Scientist: The target is the coatomer alpha subunit: RKQSPASKSGLSFHPKRPWILTSLHNGVIQLWDYRMCTLIDKFDEHDGPVRGIDFHKQQPLFVSGGDDYKIKVWNYKLRRCLFTLLGHLDYIRTTFFHHEYPWILSASDDQTIRVWNWQSRTCVL

The starting antibody Fv, numbered sequentially along each chain, is: VH: QVQLVQSGAEVKKPGSSVKVSCKASGGTLRRSVISWVRQAPGQGLEWIGGIIFEDGTTNYNAKFQGRVTITVDKSTTTAYMELSSLRSEDTAVYFCARGHPFAKPRALLVWGQGTTVTVSS VL: DIQMTQSPSSLSASVGDRVTITCKASQSIKNKLAWYQQKPGKAPKFLIYAIDQLFSGVPDRFSGSGSGTDFTLTISSLQPEDFATYFCQQFYEYPLTFGQGTKLEIK

Predicted complex (target, then binder):
């Protein structure tokens, strides 16, 4: 039996639609319509809790970062993971898109902050 | 920095035991799996076993079952591998390595520097 | 146990060459394959996760491909620092098993 005070670690609101992404402790990411209280979709490719989650402001994308040391970029219109960014060596505490540049920022318990270019799929810092 | 630092080289006689330590620093180890892998001179890599750091659950390669004991000490963030009834064919470099967390088979992301164990008369 | 067979066992090449190393599993391991580089006297270094996902900091001249049982590591233009032994490893099931290694030497 697992008890976690932060069992829902990540939340992100869609910039325009009445949608919310939330993550469960088992690593499943859920997309909800919070006006209709309906589950729109699930995204289940992480191997542990997902603490970072963020919608892109313009593109039909979101980014996730988990306790499995993985950052995943998803297309929620295509309903799939586009790619995985690997480099962190410990739990990822947060991931988010930069508001202008094609960057993802991530912070990890490996004591690093990383900047990734999600168009080239490379760590730039 | 996430690092695994192992104890120093050992020279042992046949029939004795060796206990190699693997101290982790940087990051957290809570749900990590620490694996032990050895490499005999000029040979490939052989997985010995692993341990879930958080609860001490072990999984051993059947080839070593009965001779190997893998343990952890949470207070010092250290894993140990003890191999008993040593033979000359146990001469090898012994590595500890850490994979992605959660107790499924995983690739090994971070490796210790290795500990040379020489078994000779 | 899943056996991993690499070929060739050794390979001589020159700086700038394109090199291909293959790895074959005795049964399907889906995409659960990793590649490592090991230099003499050093621990293996993680290169590639799940066939084709480069770890951060690995030069893009390294690439992986394959599926199921047959996998390939390619170095598109060898550099002096690439001369090493390369191992594949399955992480589909315990026990974890490695290929016997491919030693890449300077010609």
């Amino acid at each position: 039996r697992k008890q976690s005070p932060a069992s829902k670690s990540g939340l992100s609101f869609h910039p325009k639609r009445p949608w919310i992404l939330t993550s469960l402790h088992n690593g499943v990411i859920q997309l909800w319509d919070y006006r209709m209280c309906t589950l729109i979709d699930k995204f289940d490719e992480h191997d542990g809790p997902v603490r970072g989650i963020d919608f892109h402001k313009q593109q039909p994308l979101f980014v996730s970062g988990g306790d499995d040391y993985k950052i995943k970029v998803w297309n929620y219109k295509l309903r799939r993971c586009l790619f995985t960014l690997l480099g962190h060596l410990d739990y990822i505490r947060t991931t988010f898109f930069h508001h202008e540049y094609p960057w993802i920022l991530s912070a990890s318990d490996d004591q690093t902050i990383r900047v990734w270019n999600w168009q080239s799929r490379t760590c730039v810092l | 920095q996430v690092q695994l630092v192992q104890s120093g080289a050992e020279v042992k006689k046949p029939g004795s035991s060796v206990k190699v330590s693997c101290k982790a620093s940087g990051g957290t180890l809570r749900r990590s799996v620490i694996s032990w892998v050895r490499q005999a001179p000029g040979q490939g890599l052989e997985w010995i076993g692993g341990i879930i750091f958080e609860d001490g659950t072990t999984n051993y390669n059947a080839k070593f079952q009965g001779r190997v004991t893998i343990t952890v000490d949470k207070s010092t963030t250290t894993a140990y591998m003890e191999l008993s009834s040593l033979r000359s064919e146990d001469t090898a470099v012994y590595f500890c390595a850490r994979g992605h967390p959660f107790a499924k088979p995983r690739a090994l992301l971070v490796w210790g520097q290795g500990t040379t164990v020489t078994v000779s008369s | 146990d899943i056996q991993m067979t690499q070929s060739p066992s050794s390979l001589s090449a020159s700086v700038g060459d394109r090199v291909t190393i293959t790895c074959k599993a005795s049964q399907s391991i889906k995409n659960k394959l990793a590649w490592y580089q090991q230099k003499p006297g050093k621990a293996p270094k993680f290169l590639i996760y799940a066939i084709d996902q480069l770890f951060s900091g690995v030069p893009d001249r390294f690439s992986g491909s394959g599926s199921g049982t047959d996998f390939t590591l390619t170095i598109s233009s060898l550099q002096p620092e690439d001369f090493a032994t390369y191992f594949c490893q399955q992480f589909y099931e315990y026990p974890l098993t490695f290929g016997q290694g491919t030693k890449l030497e300077i010609k």

Colleague: Every structure and every effect on binding here is a computational prediction, with nothing measured.

Scientist: The first step is VH H100->F, in CDR-H3. How does it fare?

Colleague: It is a far better predicted binder and becomes the baseline. The histidine rests against target Y69 and K70, and phenylalanine keeps those contacts while also reaching target L86. A nonpolar ring probably suits this patch of tyrosine, leucine and lysine carbon chain better than a polar one. The gain comes even though VH R30 now lies near target R93, another positive charge.

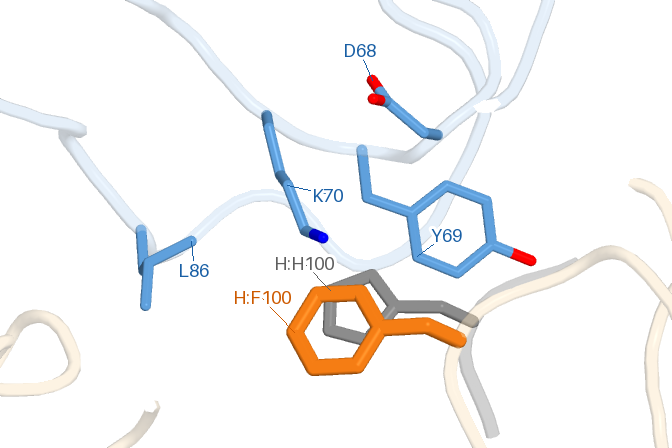
VH H100->F, with the old side chain in gray, the new one in orange, and target D68, Y69, K70 and L86 in blue. Only one of the repeated predictions is pictured each time, with dashes for its possible hydrogen bonds; the text follows the consensus of the predictions, so the two can differ.

Scientist: What about VL Q53->I, in CDR-L2?

Colleague: Predicted binding is about the same, so the baseline keeps glutamine. Isoleucine settles against target T84 and L86, which glutamine only grazes, but the closer fit brings no clear benefit.

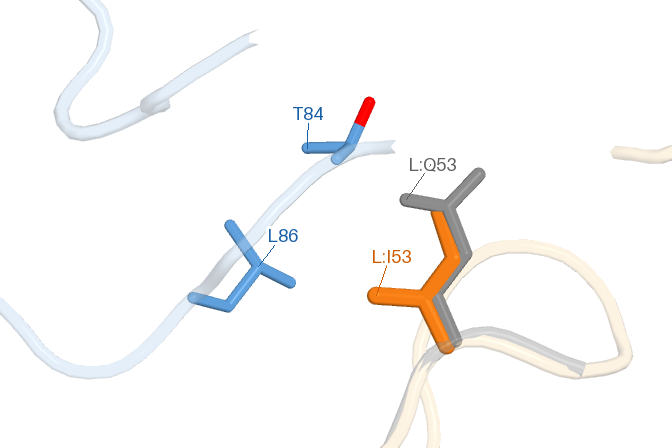
VL Q53->I beside target T84 and L86.

Scientist: And VH F102->K, in CDR-H3?

Colleague: That is a poorer predicted binder, and the edit is dropped. The phenylalanine lies across target loop residues D47, G48, D67 and D68, whereas lysine just brushes D47. VH R30 also loses a backbone hydrogen bond to target Y91, and VL F55 loses touch with target L89. A positive charge looks attractive among aspartates, but this site seems to value the broad face of a ring more.

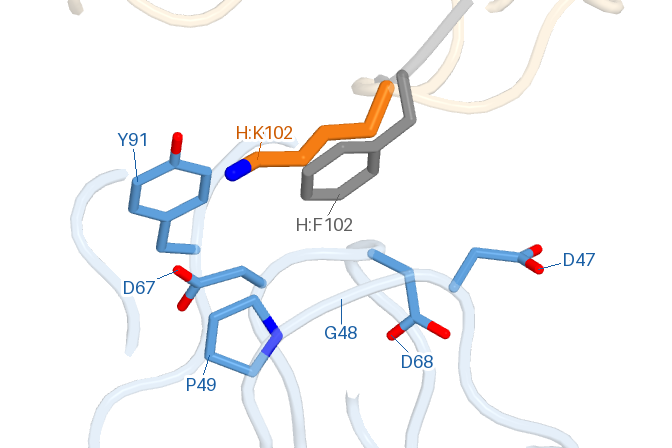
VH F102->K with target D47, G48, P49, D67, D68 and Y91.

Scientist: What does VH V110->I do, at the end of CDR-H3?

Colleague: It gives a comparable predicted binder, and valine stays. Both branched, nonpolar side chains sit against target L89, and isoleucine's extra carbon finds no new partner.

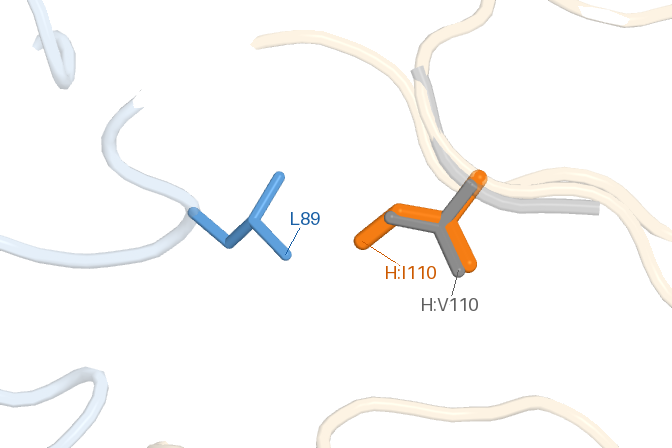
VH V110->I next to target L89.

Scientist: How does VH S32->F, in CDR-H1, compare?

Colleague: It is about level with the baseline as a predicted binder and is not carried forward. Serine hydrogen-bonds to target Y69, while phenylalanine makes no consistent contact with the target. Meanwhile, VH T28 gains packing against target D90. Either the serine's bond matters little or the new packing offsets its loss.

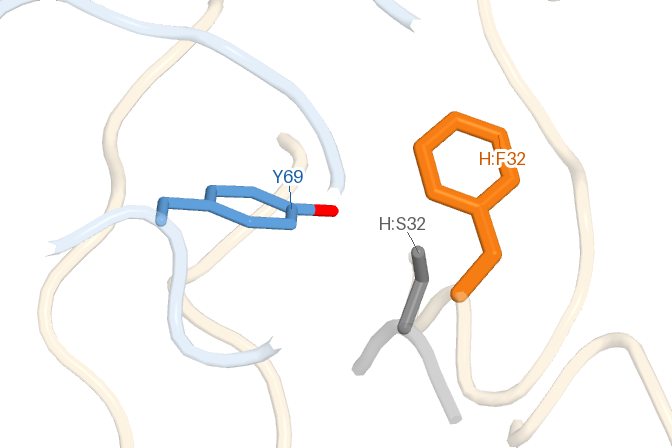
VH S32->F with target Y69.

Scientist: What happens with VH A103->D, in CDR-H3?

Colleague: The result is a better predicted binder, so VH D103 joins F100 in the baseline. The contacts do not explain why. Alanine has no regular partner on the target, and aspartate puts a negative charge near target D47, which would normally be unfavorable. The salt bridge from VH R106 to target D47 also disappears, as does the packing of VH F100 against target K70.

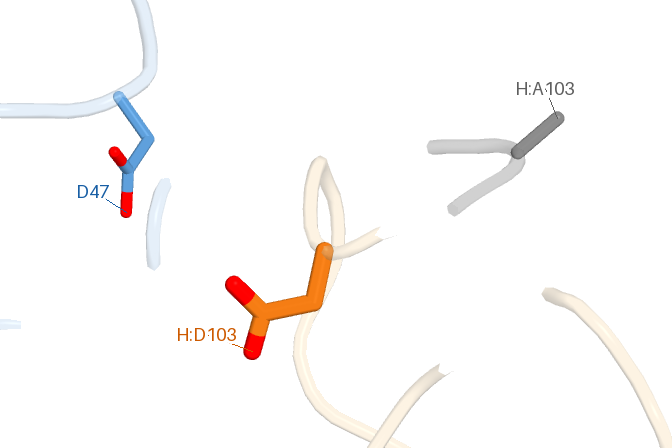
VH A103->D near target D47, with the old binder laid onto the new pose.

Scientist: On this baseline, what does VL Q53->I give?

Colleague: Again an equivalent predicted binder, so glutamine remains. As before, isoleucine turns a glancing contact with target T84 and L86 into proper packing. In both backgrounds, extra nonpolar contact at this spot appears to count for little.

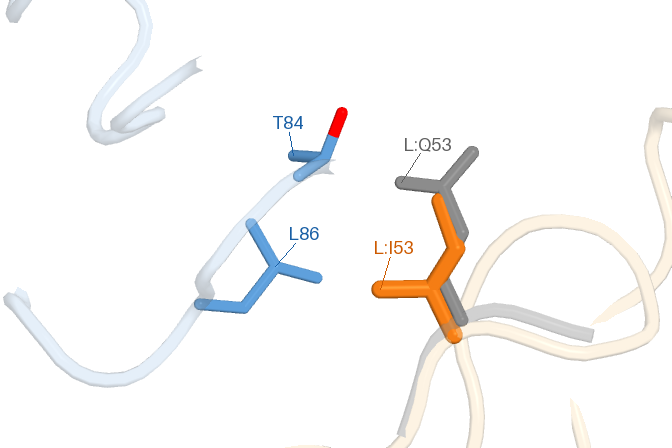
VL Q53->I with target T84 and L86.

Scientist: What about VH L109->A, in CDR-H3?

Colleague: It is a far poorer predicted binder, and leucine is kept. In the baseline, that leucine nestles against target Y69 and L89. With alanine, the antibody cannot be placed on the target with confidence, so there are no new contacts to interpret. A methyl group is probably too short to fill the space between those target side chains.

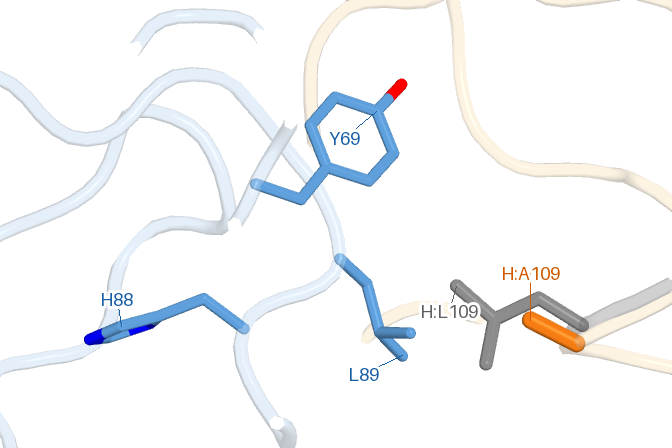
VH L109->A with target Y69, H88 and L89.

Scientist: And VH L109->Q, at the same position?

Colleague: This too is a far poorer predicted binder, with no reliable pose, and the baseline stands. Glutamine is much closer to leucine in size but ends in a polar amide. That suggests the contact with target Y69 and L89 needs nonpolar character as well as bulk.

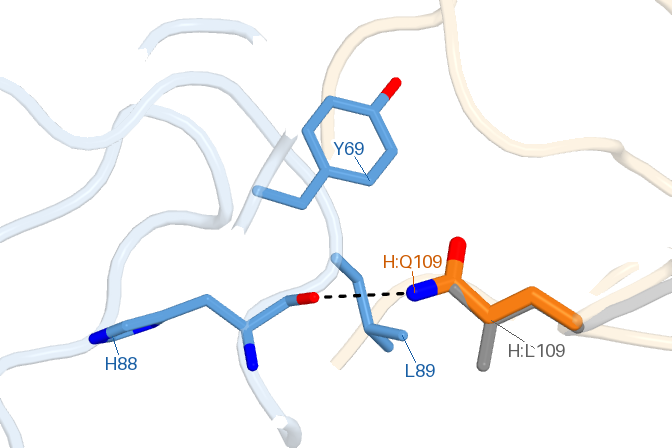
VH L109->Q with target Y69, H88 and L89.

Scientist: How does VH F100->H fare, restoring the starting residue?

Colleague: It makes a far poorer predicted binder, so phenylalanine stays. The baseline ring lies against target Y69 and L86, while the histidine variant's placement is too uncertain to describe. This agrees with the first step: phenylalanine is strongly favored whether VH position 103 holds alanine or aspartate.

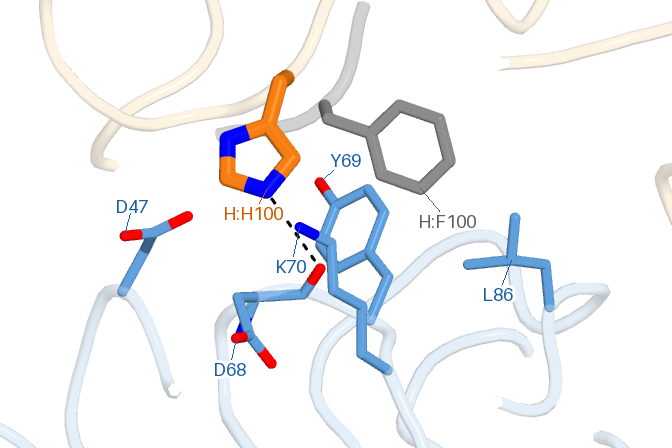
VH F100->H with target D47, D68, Y69, K70 and L86.

Scientist: What comes of VH F102->Y?

Colleague: Predicted binding is essentially unchanged, and the baseline keeps phenylalanine. Tyrosine covers the same target residues, D47, G48, D67 and D68, and VH F100 regains its contact with target K70. The shared aromatic ring seems to be what counts, with the hydroxyl simply tolerated.

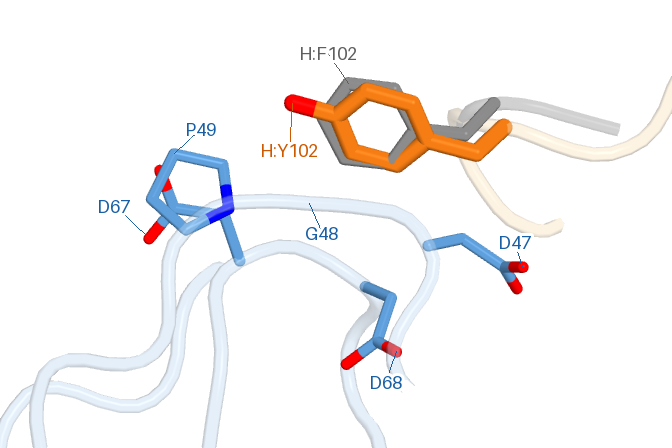
VH F102->Y with target D47, G48, P49, D67 and D68.

Scientist: And VH F102->P?

Colleague: That variant is a far poorer predicted binder and is set aside. Proline holds on to target D47 but gives up G48, D67 and D68, and VH F100 comes away from target L86. A new salt bridge between VH R98 and target D90 does not make up the difference. Proline lacks the aromatic face and also restricts the backbone, so it may disturb the neighboring part of CDR-H3.

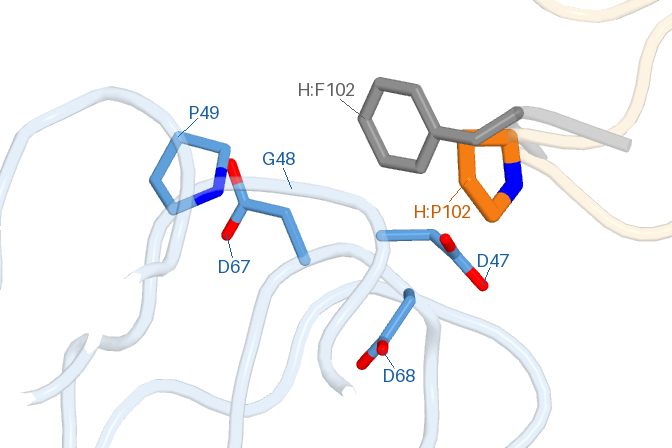
VH F102->P with target D47, G48, P49, D67 and D68.

Scientist: What does VH L109->K do?

Colleague: It is a far poorer predicted binder, so leucine remains. Leucine's packing against target Y69 and L89 gives way to a complex with no dependable arrangement. Lysine has a long carbon chain, but its charged tip is probably costly to bury there. Small, polar and charged replacements all fall well short, which points to a need for a sizeable hydrophobic side chain.

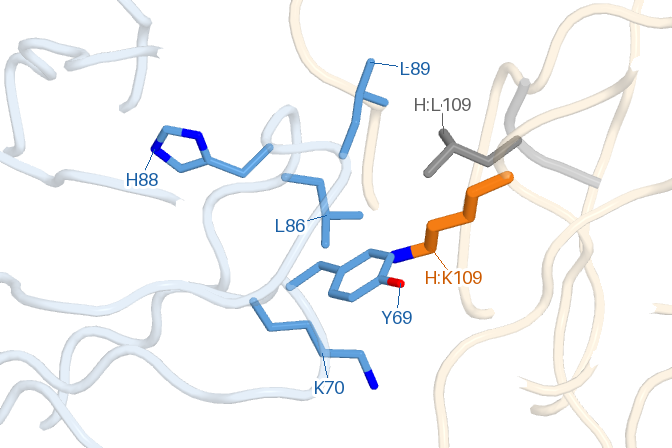
VH L109->K with target Y69, K70, L86, H88 and L89.

Scientist: How about VH T28->D, in CDR-H1?

Colleague: The edit yields a poorer predicted binder and is not kept. Threonine hydrogen-bonds to target D90 through both its backbone and its side chain, and fits against target D90 and D109. Aspartate retains only the backbone bond. The likely reason is that it replaces a hydroxyl donor with a negative charge beside acidic target residues.

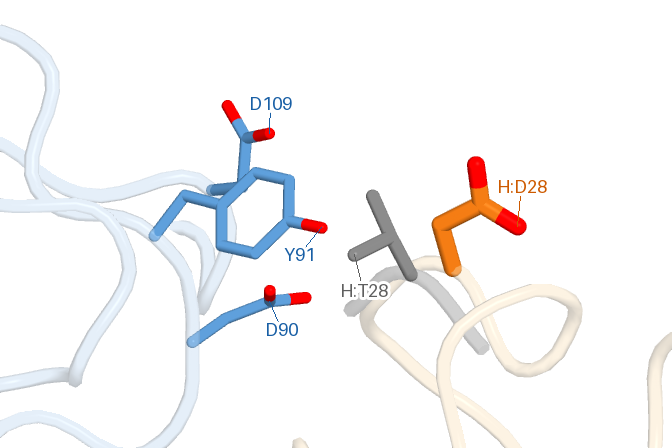
VH T28->D with target D90, Y91 and D109.

Scientist: And VH R31->Y, in the same loop?

Colleague: It is neither a better nor a poorer predicted binder, so arginine stays. Either side chain only skims target Y91, while VH T28 trades its packing against target D109 for Y91. So light a contact may be why the position accepts such different residues.

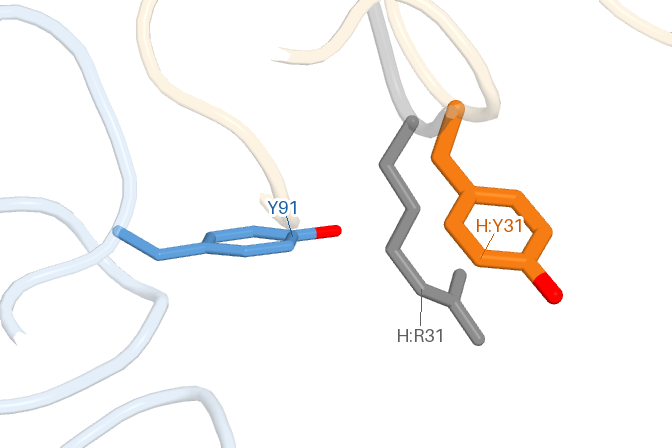
VH R31->Y beside target Y91.

Scientist: What happens with VH G27->Y, also in CDR-H1?

Colleague: It is a better predicted binder and becomes the baseline. Glycine makes only faint contact with target D90, D109 and D110, whereas tyrosine leans against D90. VH T28 shifts its packing from target D109 to Y91, and VH F100 recovers its contact with target K70. Each of those shifts also appears in a step with no gain, so the tyrosine's own packing is the likelier explanation. Replacing a flexible glycine may also steady the loop.

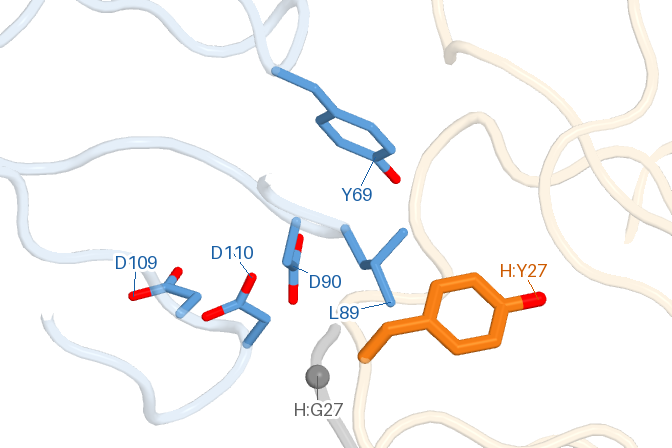
VH G27->Y with target Y69, L89, D90, D109 and D110.

Scientist: Which design ranks highest overall?

Colleague: The one carrying VH G27->Y/H100->F/A103->D, with VL unchanged. It is a far better predicted binder than the starting design, and its interface is modelled with confidence.

Its sequence is: VH: QVQLVQSGAEVKKPGSSVKVSCKASGYTLRRSVISWVRQAPGQGLEWIGGIIFEDGTTNYNAKFQGRVTITVDKSTTTAYMELSSLRSEDTAVYFCARGFPFDKPRALLVWGQGTTVTVSS VL: DIQMTQSPSSLSASVGDRVTITCKASQSIKNKLAWYQQKPGKAPKFLIYAIDQLFSGVPDRFSGSGSGTDFTLTISSLQPEDFATYFCQQFYEYPLTFGQGTKLEIK

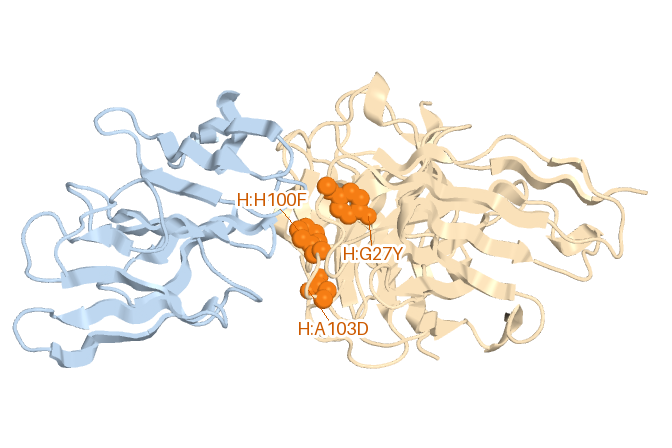
The whole final complex, with the target in pale blue, the binder in pale orange and the side chains of VH G27->Y/H100->F/A103->D as orange spheres.

Scientist: So what does this target want from a binder?

Colleague: The predictions favor aromatic and nonpolar packing from CDR-H3. That means phenylalanine at VH 100 against target Y69, K70 and L86, leucine at VH 109 against target Y69 and L89, and phenylalanine or tyrosine at VH 102 across target D47, G48, D67 and D68. Around target D90, they favor tyrosine at VH 27 and a hydrogen-bonding threonine at VH 28. Aspartate is preferred to alanine at VH 103, for reasons the contacts leave open.

The light chain also takes part, through positions that no step tests. VL Y49 meets target K70 and L86, VL F55 covers target L86 and G87, and VL S56 hydrogen-bonds to target R114 and the backbone of L86.

The predictions argue against histidine at VH 100, lysine or proline at VH 102, small, polar or charged residues at VH 109, and aspartate at VH 28. Extra nonpolar bulk at VL 53 or VH 110 brings little, and even beside the target's aspartates, a positive charge at VH 102 is no substitute for a well-seated aromatic ring.